# Nanobody substitutions against shikimate kinase

Target, shikimate kinase: MNITLIGMAGAGKSAVGRKIAEILDYQFIDIDRIIAVKDSPQKLIDQFGEKHWLAKEARTVLKLKNISNSIISPGGSIIYSPRAMKFLKNISKIIFLDANPFIIKQRININSRGIIGLKIKSFEEVYDERRPLYKKYADIIIESENKNIAEISREILNLIKYK

Starting nanobody, numbered sequentially rather than by an antibody scheme: QVQLQESGGGLVQPGGSLRLSCIASGRTSSLESMGWFRQVPGKERTFVSGISWRSGRTYYVNSVKGRFTISRDRAKNTVYLQMNSLKPEDTAVYYCAAQLLHILETYWGQGTQVTVSS

Modelled complex:
């Protein structure tokens, strides 16, 4: 079984994903780290543009053929690619980690995380645009406000084990 | 750069209502959002509700949806939290929070006590 974690940057995808992968003895696949080996996602987006990043992200996801027992953590903008999302839905259970803008801004610097759309939209506008798409693609939605990594991880493990 | 002053807390019976207010002063021209958090002694501060300053879009934790309503008056730099159908588990110190454009730091008020007890 594969699990894909989706949600905004700062929603806890990497921390939860690593924790669950450790517990299940699963591989953890961080899409941003595959693309952005030396430089941050923000630097690559600044240098090559948002369109380039989105295309590379989708292409990287589509190359994940023949994987099993993996936790996949794509970037927050992956939901803009219907083809990549269809592929992920076919190979995995998709879990949306839902965190509101107030919580995310306490966790991270939103201006340095490679968040697509911030050149012309506020962070709240980006969140409001994306949340319906996350909900559309998700098999499971976890509200992550006011929960720590251990609590979120436990909730996910319970839901996937008895479904 | 921004100061926050809460008011409106108090003691109420279960099922009662309170309205919290928070006035922002100082460099308020770059307000992006305002909201409310609450804290029970011995636990971490938790999110309750928030509102985008420009768009008016609102956010709520599930436990307060349908009971609490956040609103803003931009002319007065004030955010309100109407709390209806109050329950004992709503007992906490309520903190006003503000977030500014281009500033990572969250600004906090001093807190106002809400106690729901029979």
């Amino acid at each position: 079984m594969n699990i894909t974690l989706i949600g905004m940057a700062g929603a806890g995808k990497s921390a939860v994903g690593r924790k669950i992968a450790e517990i299940l003895d699963y591989q953890f696949i961080d899409i941003d780290r595959i693309i952005a080996v030396k430089d941050s996602p923000q630097k690559l987006i600044d240098q090559f543009g948002e369109k380039h990043w989105l295309a590379k992200e989708a292409r990287t996801v589509l190359k994940l053929k023949n994987i099993s027992n993996s936790i996949i953590s794509p970037g927050g903008s992956i939901i803009y690619s219907p083809r990549a999302m269809k592929f992920l839905k076919n190979i995995s259970k998709i879990i949306f980690l839902d965190a509101n803008p107030f919580i995310i801004k306490q966790r991270i610097n939103i201006n340095s995380r490679g968040i697509i759309g911030l050149k012309i939209k506020s962070f709240e506008e980006v969140y409001d645009e994306r949340r319906p798409l996350y909900k559309k693609y998700a098999d499971i939605i976890i509200e992550s406000e006011n929960k720590n990594i251990a609590e979120i991880s436990r909730e996910i493990l319970n839901l996937i084990k008895y479904k | 750069q921004v100061q926050l002053q809460e008011s409106g807390g108090g003691l109420v019976q279960p099922g009662g209502s309170l309205r919290l207010s928070c006035i922002a002063s100082g460099r308020t021209s770059s307000l992006e959002s305002m909201g409310w958090f609450r804290q029970v002694p011995g636990k971490e501060r938790t999110f309750v509700s928030g509102i985008s300053w420009r768009s008016g879009r609102t956010y709520y934790v599930n436990s307060v949806k349908g009971r609490f309503t956040i609103s803003r008056d931009r002319a007065k730099n004030t955010v309100y939290l109407q709390m209806n159908s109050l329950k004992p588990e709503d007992t906490a110190v309520y903190y006003c929070a503000a977030q500014l454009l281009h500033i990572l730091e969250t600004y906090w008020g001093q807190g106002t006590q809400v106690t729901v007890s029979s």

All structures and binding outcomes here are computed, not measured.

## Design 1: leucine in place of Ile51

Q: Binder Ile51, in CDR2, makes no steady target contact. With leucine here, is the predicted binder better, worse or equivalent?

A: About equivalent, so the starting design remains the current lead. Leu51 only grazes target Phe102, apparently too little to matter.

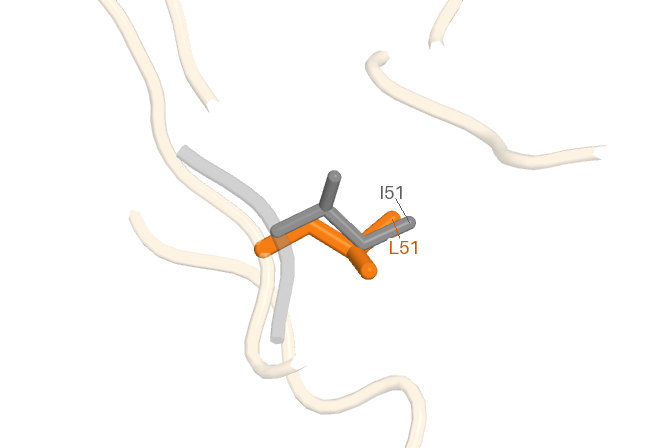
Leucine in place of Ile51, with the old side chain gray and the new one orange; target residues, blue in these close-ups, are too distant to appear. These views use one predicted model apiece and draw its polar contacts as dashes; some don't hold up in repeat predictions, and the text doesn't count them.

## Design 2: aspartate in place of Glu32

Q: Binder Glu32, in CDR1, packs against and forms a salt bridge with target Lys105, near the like charge of target Glu124. True or false: aspartate is predicted to favor binding.

A: True, and this becomes the current lead. Asp32 keeps the salt bridge and the nearby like charge but stops packing on Lys105. Binder Arg57 and Tyr59 gain contact with Glu124, while binder Leu104 leaves target Asn109. The shorter side chain may let CDR2 settle closer.

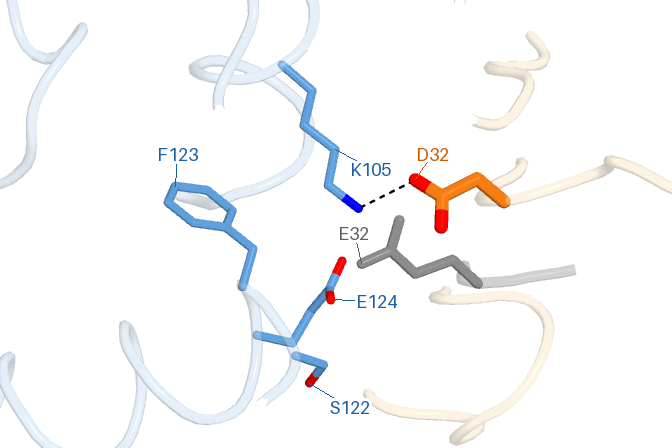
Aspartate in place of Glu32, with target Lys105 and Glu124.

## Design 3: arginine in place of Ser33, alanine in place of Leu104

Q: Binder Ser33 (CDR1) rests on target Phe102, and binder Leu104 (CDR3) on target Ile108. How do these substitutions change predicted affinity?

A: They probably lower it sharply, and neither is kept. No reliable pose emerges, so contacts cannot explain the loss or assign it to either substitution.

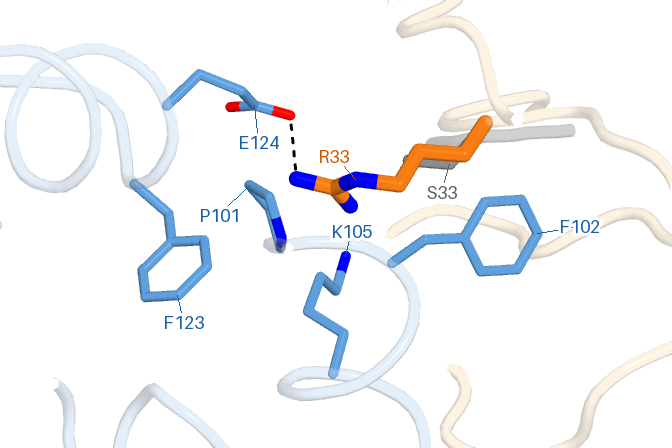
Arginine in place of Ser33, with target Phe102, Lys105 and Glu124.

## Design 4: glutamate in place of Ser33

Q: Evaluate glutamate where binder Ser33 meets target Phe102: better, worse or equivalent?

A: A worse predicted binder, so serine stays. Glu33 keeps the Phe102 contact and forms a salt bridge with target Lys105, but sits near target Glu124. Binder Tyr59 loses Glu124, and binder Ala97 loses Phe102. Repulsion and lost packing may outweigh the new bridge.

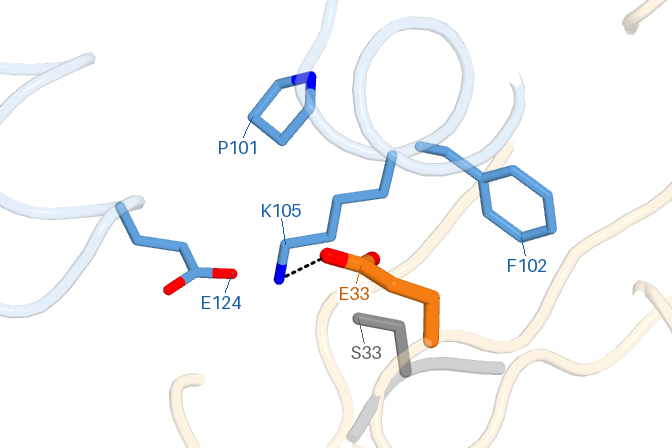
Glutamate in place of Ser33, with target Phe102, Lys105 and Glu124.

## Design 5: glutamate in place of Leu104

Q: Binder Leu104 packs against target Ile108. True or false: glutamate here would favor binding.

A: False; it is predicted to disfavor binding and is dropped. Glu104 instead packs against and hydrogen-bonds to target Asn109, while binder Arg57 loses target Glu124. A neutral partner may poorly repay the cost of drawing a charge away from water.

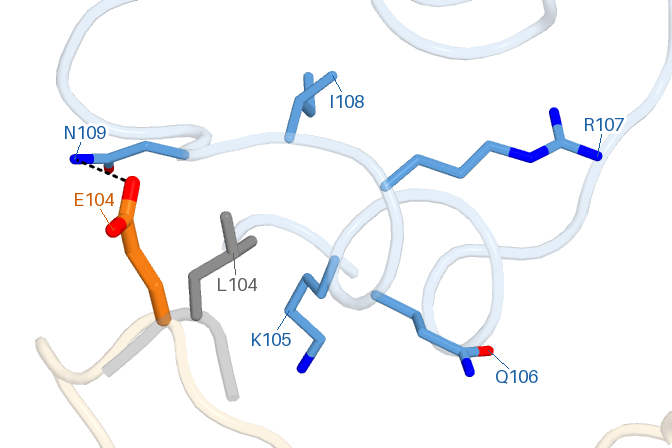
Glutamate in place of Leu104, with target Ile108 and Asn109.

## Design 6: serine in place of Gly35, arginine in place of Ser52

Q: Binder Gly35 (CDR1) brushes target Phe102, while binder Ser52 (CDR2) packs against and hydrogen-bonds to target Glu124. How does this pair change affinity?

A: The prediction falls steeply, and the current lead stands. The nanobody takes a different pose, with Ser35 hydrogen-bonding to target Gln27 and Arg52 forming a salt bridge with target Asp25. Either larger side chain might crowd the original site.

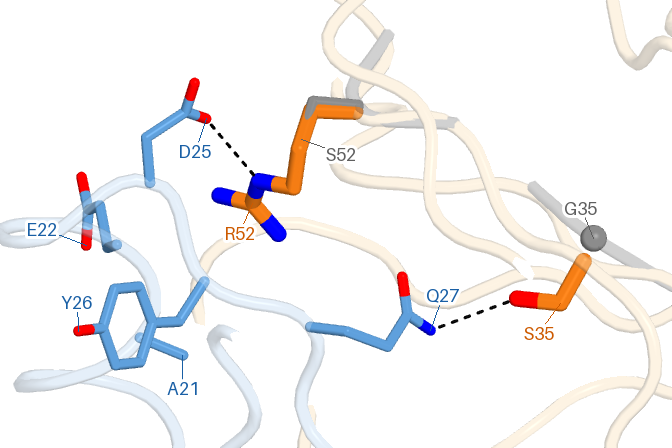
Arginine in place of Ser52 and serine in place of Gly35, with the old binder laid onto the new pose near target Asp25 and Gln27.

## Design 7: histidine in place of Tyr59

Q: Binder Tyr59, in CDR2, lies against target Asn100, Pro101, Glu124 and Tyr127. Does histidine make a better, worse or equivalent binder?

A: A far worse one in the prediction, so tyrosine stays. His59 keeps all but Glu124, which binder Arg57 also loses, while binder Leu104 regains target Asn109. The smaller, more polar ring probably fills this patch less well.

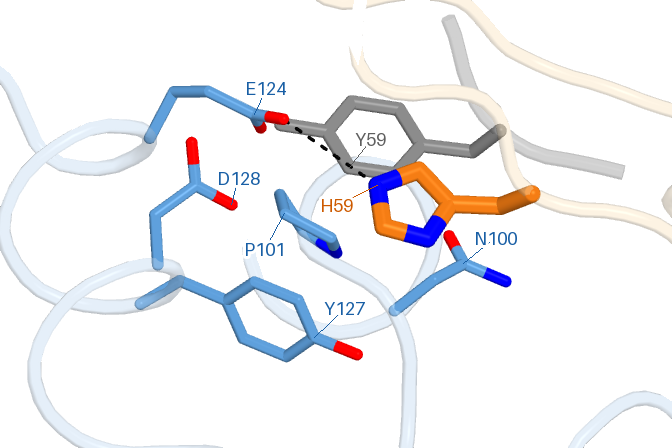
Histidine in place of Tyr59, with target Asn100, Pro101, Glu124 and Tyr127.

## Design 8: tryptophan in place of Tyr59

Q: True or false: a larger ring on Tyr59's patch, running from target Asn100 and Pro101 to Glu124 and Tyr127, would favor binding.

A: False; modelled binding weakens, and tryptophan is dropped. The pose shifts, Trp59 retains only Asn100 and Pro101, and binder Ser52 and Arg57 stop packing on Glu124. With histidine also losing, the patch seems to need tyrosine's particular shape.

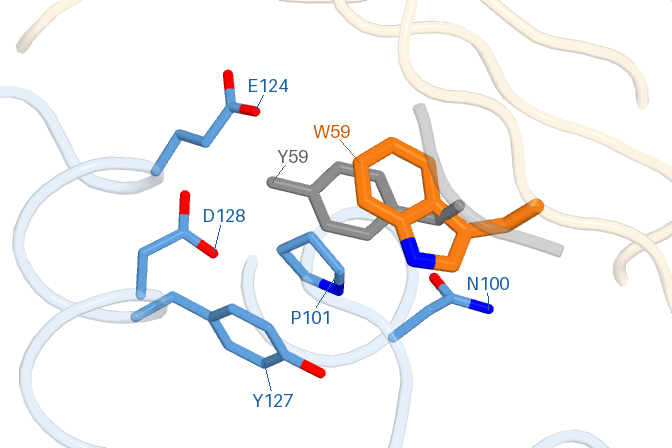
Tryptophan in place of Tyr59, with target Asn100, Pro101, Glu124 and Tyr127.

## Design 9: methionine in place of Gly50, threonine in place of Tyr59

Q: Binder Gly50, in CDR2, skims target Phe102, and binder Tyr59 covers the patch around target Pro101 and Tyr127. What happens to affinity?

A: It is expected to drop greatly, so neither is kept. No dependable pose forms. Losing the ring or crowding Phe102 could be responsible, but the two cannot be separated.

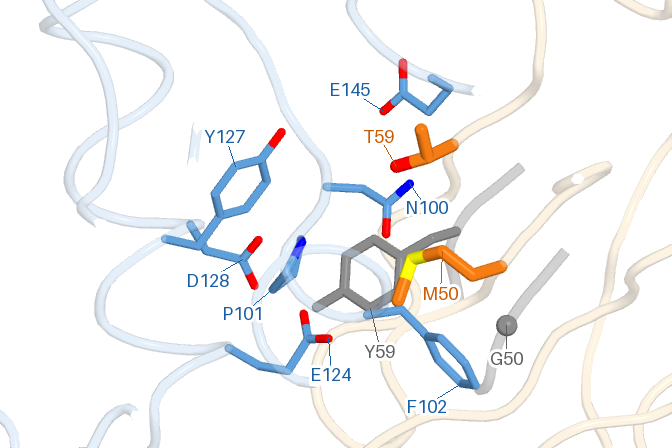
Threonine in place of Tyr59 and methionine in place of Gly50, with target Pro101, Phe102 and Tyr127.

## Design 10: histidine in place of Arg57

Q: Binder Arg57, in CDR2, touches target Glu124 and forms a salt bridge with target Asp128. Evaluate histidine: better, worse or equivalent?

A: Predicted to be roughly equivalent; arginine stays. His57 packs on both acids and hydrogen-bonds to Asp128, suggesting that a full positive charge is optional here.

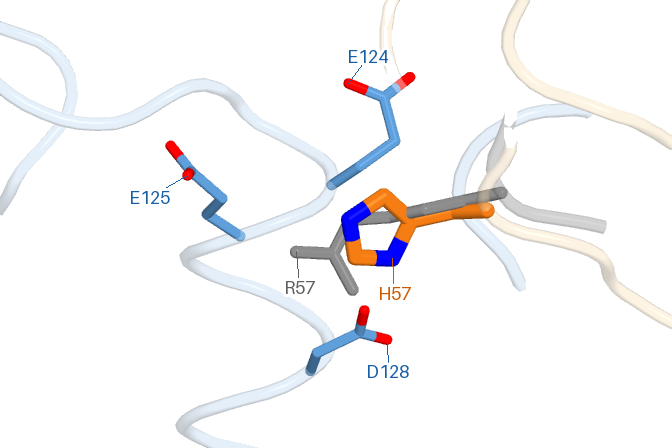
Histidine in place of Arg57, with target Glu124 and Asp128.

## Design 11: valine in place of Ser33

Q: Binder Ser33 rests on target Phe102. True or false: valine would favor binding.

A: False; it strongly disfavors predicted binding and is discarded. With no trustworthy pose, the cause is uncertain, though branching close to the backbone may fit badly.

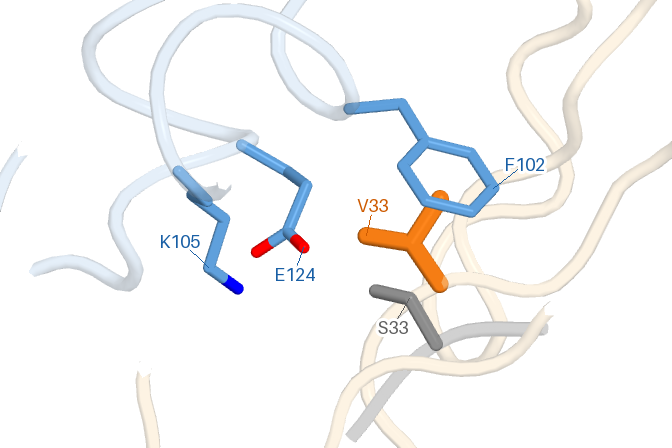
Valine in place of Ser33, with target Phe102, Lys105 and Glu124.

## Design 12: alanine in place of Gly50

Q: Binder Gly50 has only slight contact with target Phe102. How does alanine change affinity?

A: It raises predicted affinity, and this becomes the current lead. Ala50 packs on Phe102, as binder Thr106 now does, while binder Phe47 loses that contact. The methyl group probably fills a small gap beside the ring.

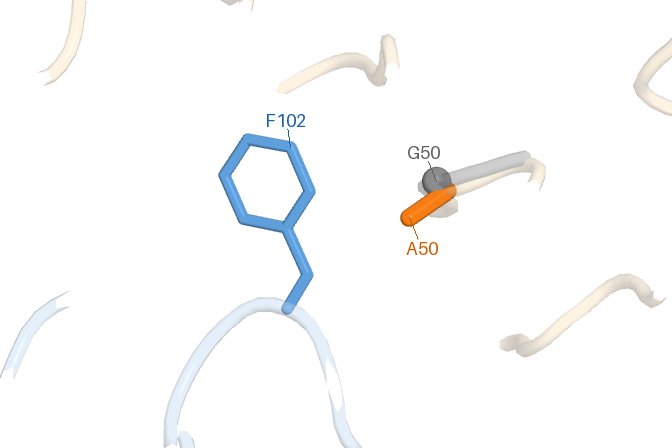
Alanine in place of Gly50, with target Phe102.

## Design 13: tyrosine in place of Ser33, glutamine in place of Tyr59

Q: Binder Ser33 touches target Phe102 and now hydrogen-bonds to target Lys105; binder Tyr59 covers target Asn100, Pro101, Glu124 and Tyr127. Is this pair better, worse or equivalent?

A: Far worse in the prediction, and neither is kept. Tyr33 leaves Phe102 for target Pro101, Phe123, Glu124 and Tyr127, and hydrogen-bonds to target Asp128. Gln59 touches target Asn100 and Arg131 and hydrogen-bonds to Tyr127. Despite other new contacts, binder Phe37 and Phe47 lose target Ile103, and binder Arg57 loses its salt bridge. This rearrangement may be the cost, but neither substitution is isolated.

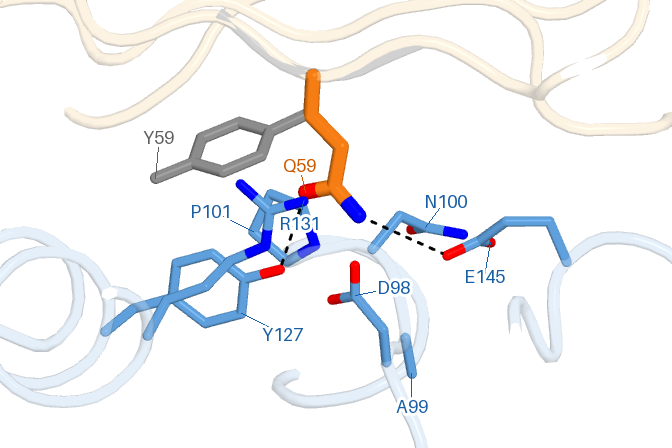
Glutamine in place of Tyr59, with the old binder laid onto the new pose near target Asn100, Tyr127 and Arg131.

## Design 14: arginine in place of Ser52

Q: Binder Ser52 packs against target Glu124. True or false: arginine here, on its own, would favor binding.

A: False; predicted binding is much weaker, so serine stays. Arg52 forms salt bridges with target Glu124 and Asp128, and binder Asp32 and His102 gain contacts, but binder Thr106 loses target Phe102. The contacts hardly explain so large a loss; arginine may simply be too bulky.

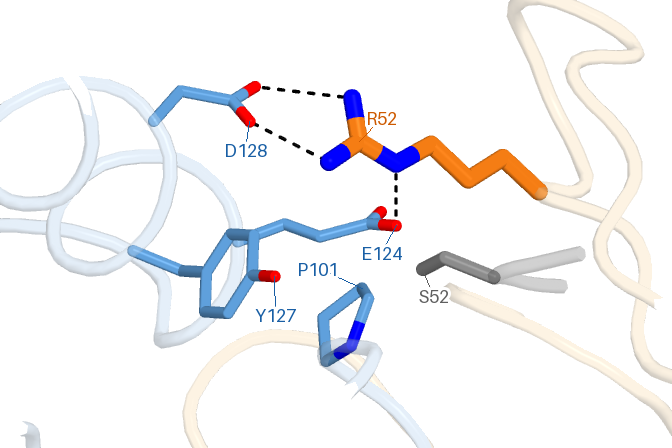
Arginine in place of Ser52, with target Glu124 and Asp128.

## Design 15: phenylalanine in place of Ser33, proline in place of Leu104

Q: Binder Ser33 contacts target Phe102 and hydrogen-bonds to target Lys105, while binder Leu104 lies on target Ile108. How does this pair change affinity?

A: It raises computed affinity, and both enter the current lead. Phe33 packs against target Pro101, Phe102, Lys105 and Glu124, whereas Pro104 only brushes Lys105. The flat ring may bridge the two target helices, and proline may stiffen CDR3, but their contributions cannot be separated.

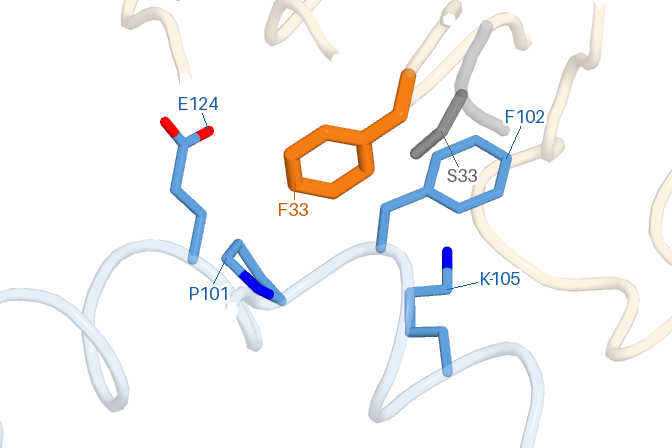
Phenylalanine in place of Ser33, with target Pro101, Phe102, Lys105 and Glu124.

## Design 16: threonine in place of Ser55, tyrosine in place of Ile103

Q: Binder Ser55 (CDR2) hydrogen-bonds to target Glu124, and binder Ile103 (CDR3) has no steady target contact. Evaluate the pair: better, worse or equivalent?

A: About equivalent as modelled; neither is kept. Thr55 preserves the hydrogen bond and adds packing on Glu124, while Tyr103 finds no lasting partner. Either hydroxyl side chain seems adequate at position 55.

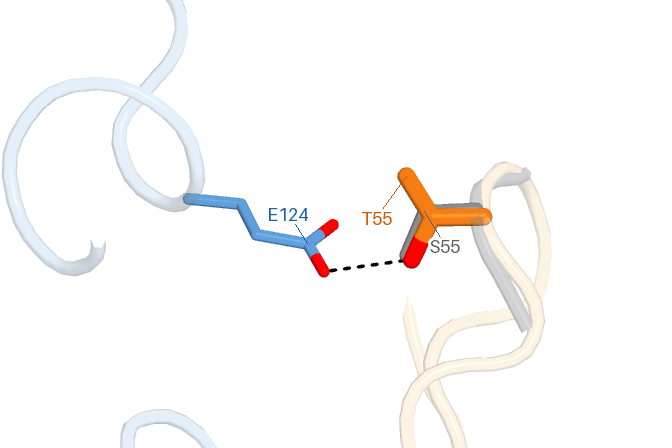
Threonine in place of Ser55, with target Glu124.

## Design 17: leucine in place of Phe33, proline in place of Ala98

Q: Binder Phe33 spans target Pro101, Phe102, Lys105 and Glu124, and binder Ala98 (CDR3) grazes Phe102. True or false: this pair would favor binding.

A: False; predicted binding suffers badly, and the current lead stands. Leu33 reaches only Phe102 and Glu124, and Pro98 still just grazes Phe102. Binder Ser52 and Ser55 lose their hydrogen bonds to Glu124, and binder Ala97 loses Phe102. Reduced packing, backbone strain from proline, or both could be responsible.

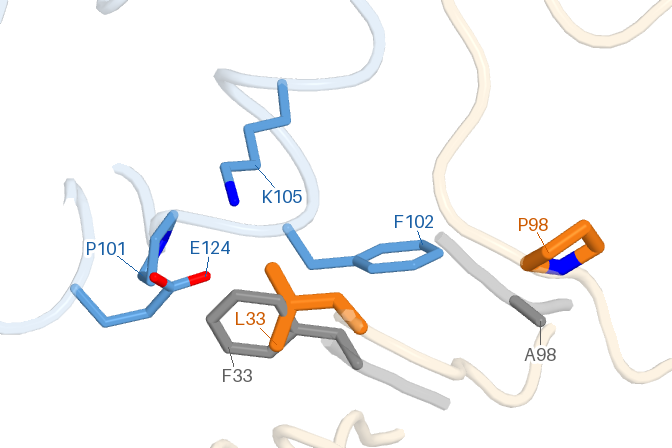
Leucine in place of Phe33 and proline in place of Ala98, with target Pro101, Phe102, Lys105 and Glu124.

## Design 18: tyrosine in place of Ile103

Q: Binder Ile103 makes no steady target contact. How does tyrosine alone change affinity?

A: It probably leaves predicted affinity unchanged, so isoleucine stays. Tyr103 also makes no steady contact, suggesting that this position lies outside the interface.

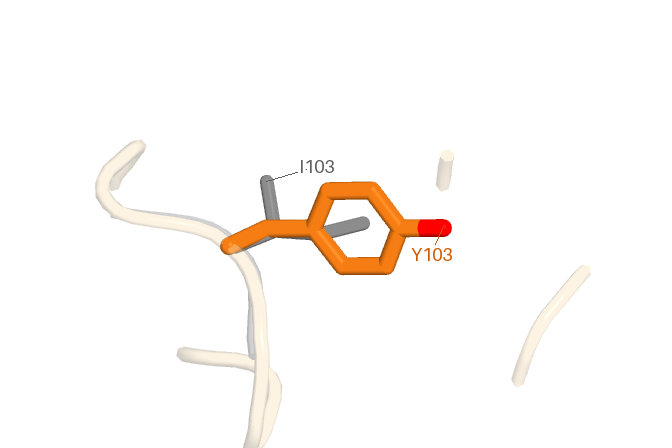
Tyrosine in place of Ile103, with no target residue close enough to draw.

## What this target wants from a binder

Design 15 is the best overall, carrying Asp32, Phe33, Ala50 and Pro104. It is predicted to bind far better than the start, with a confidently modelled interface.

Final sequence: QVQLQESGGGLVQPGGSLRLSCIASGRTSSLDFMGWFRQVPGKERTFVSAISWRSGRTYYVNSVKGRFTISRDRAKNTVYLQMNSLKPEDTAVYYCAAQLLHIPETYWGQGTQVTVSS

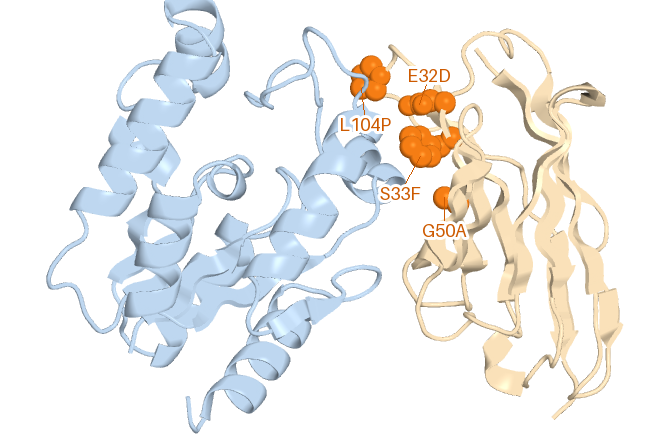
The final complex, with the target pale blue, the binder pale orange and side chains that differ from the start as orange spheres.

The predictions favor close, largely nonpolar packing around helical target Phe102, supplied by binder Phe33, Phe37, Ala50, Ala97, Gln99 and Thr106. Alanine beats glycine at binder position 50. Phenylalanine appears to suit position 33, though it is tested only alongside Pro104. Tyrosine at 59, against target Asn100 and Pro101, outperforms both a smaller and a larger ring.

Around that core, the predictions favor a short acid at binder position 32 for target Lys105, small hydroxyl side chains at 52 and 55 for target Glu124, and arginine or histidine at 57 for target Asp128. The framework contributes too, although it is never varied: binder Phe37 and Phe47 cover target Ile103, Thr46 and Phe47 meet target Asn146, and Asn62 hydrogen-bonds to target Glu143.

The predictions disfavor glutamate or valine at binder position 33, arginine at 52 and glutamate at 104. A new salt bridge or hydrogen bond appears to be poor compensation here when it disturbs the surrounding packing.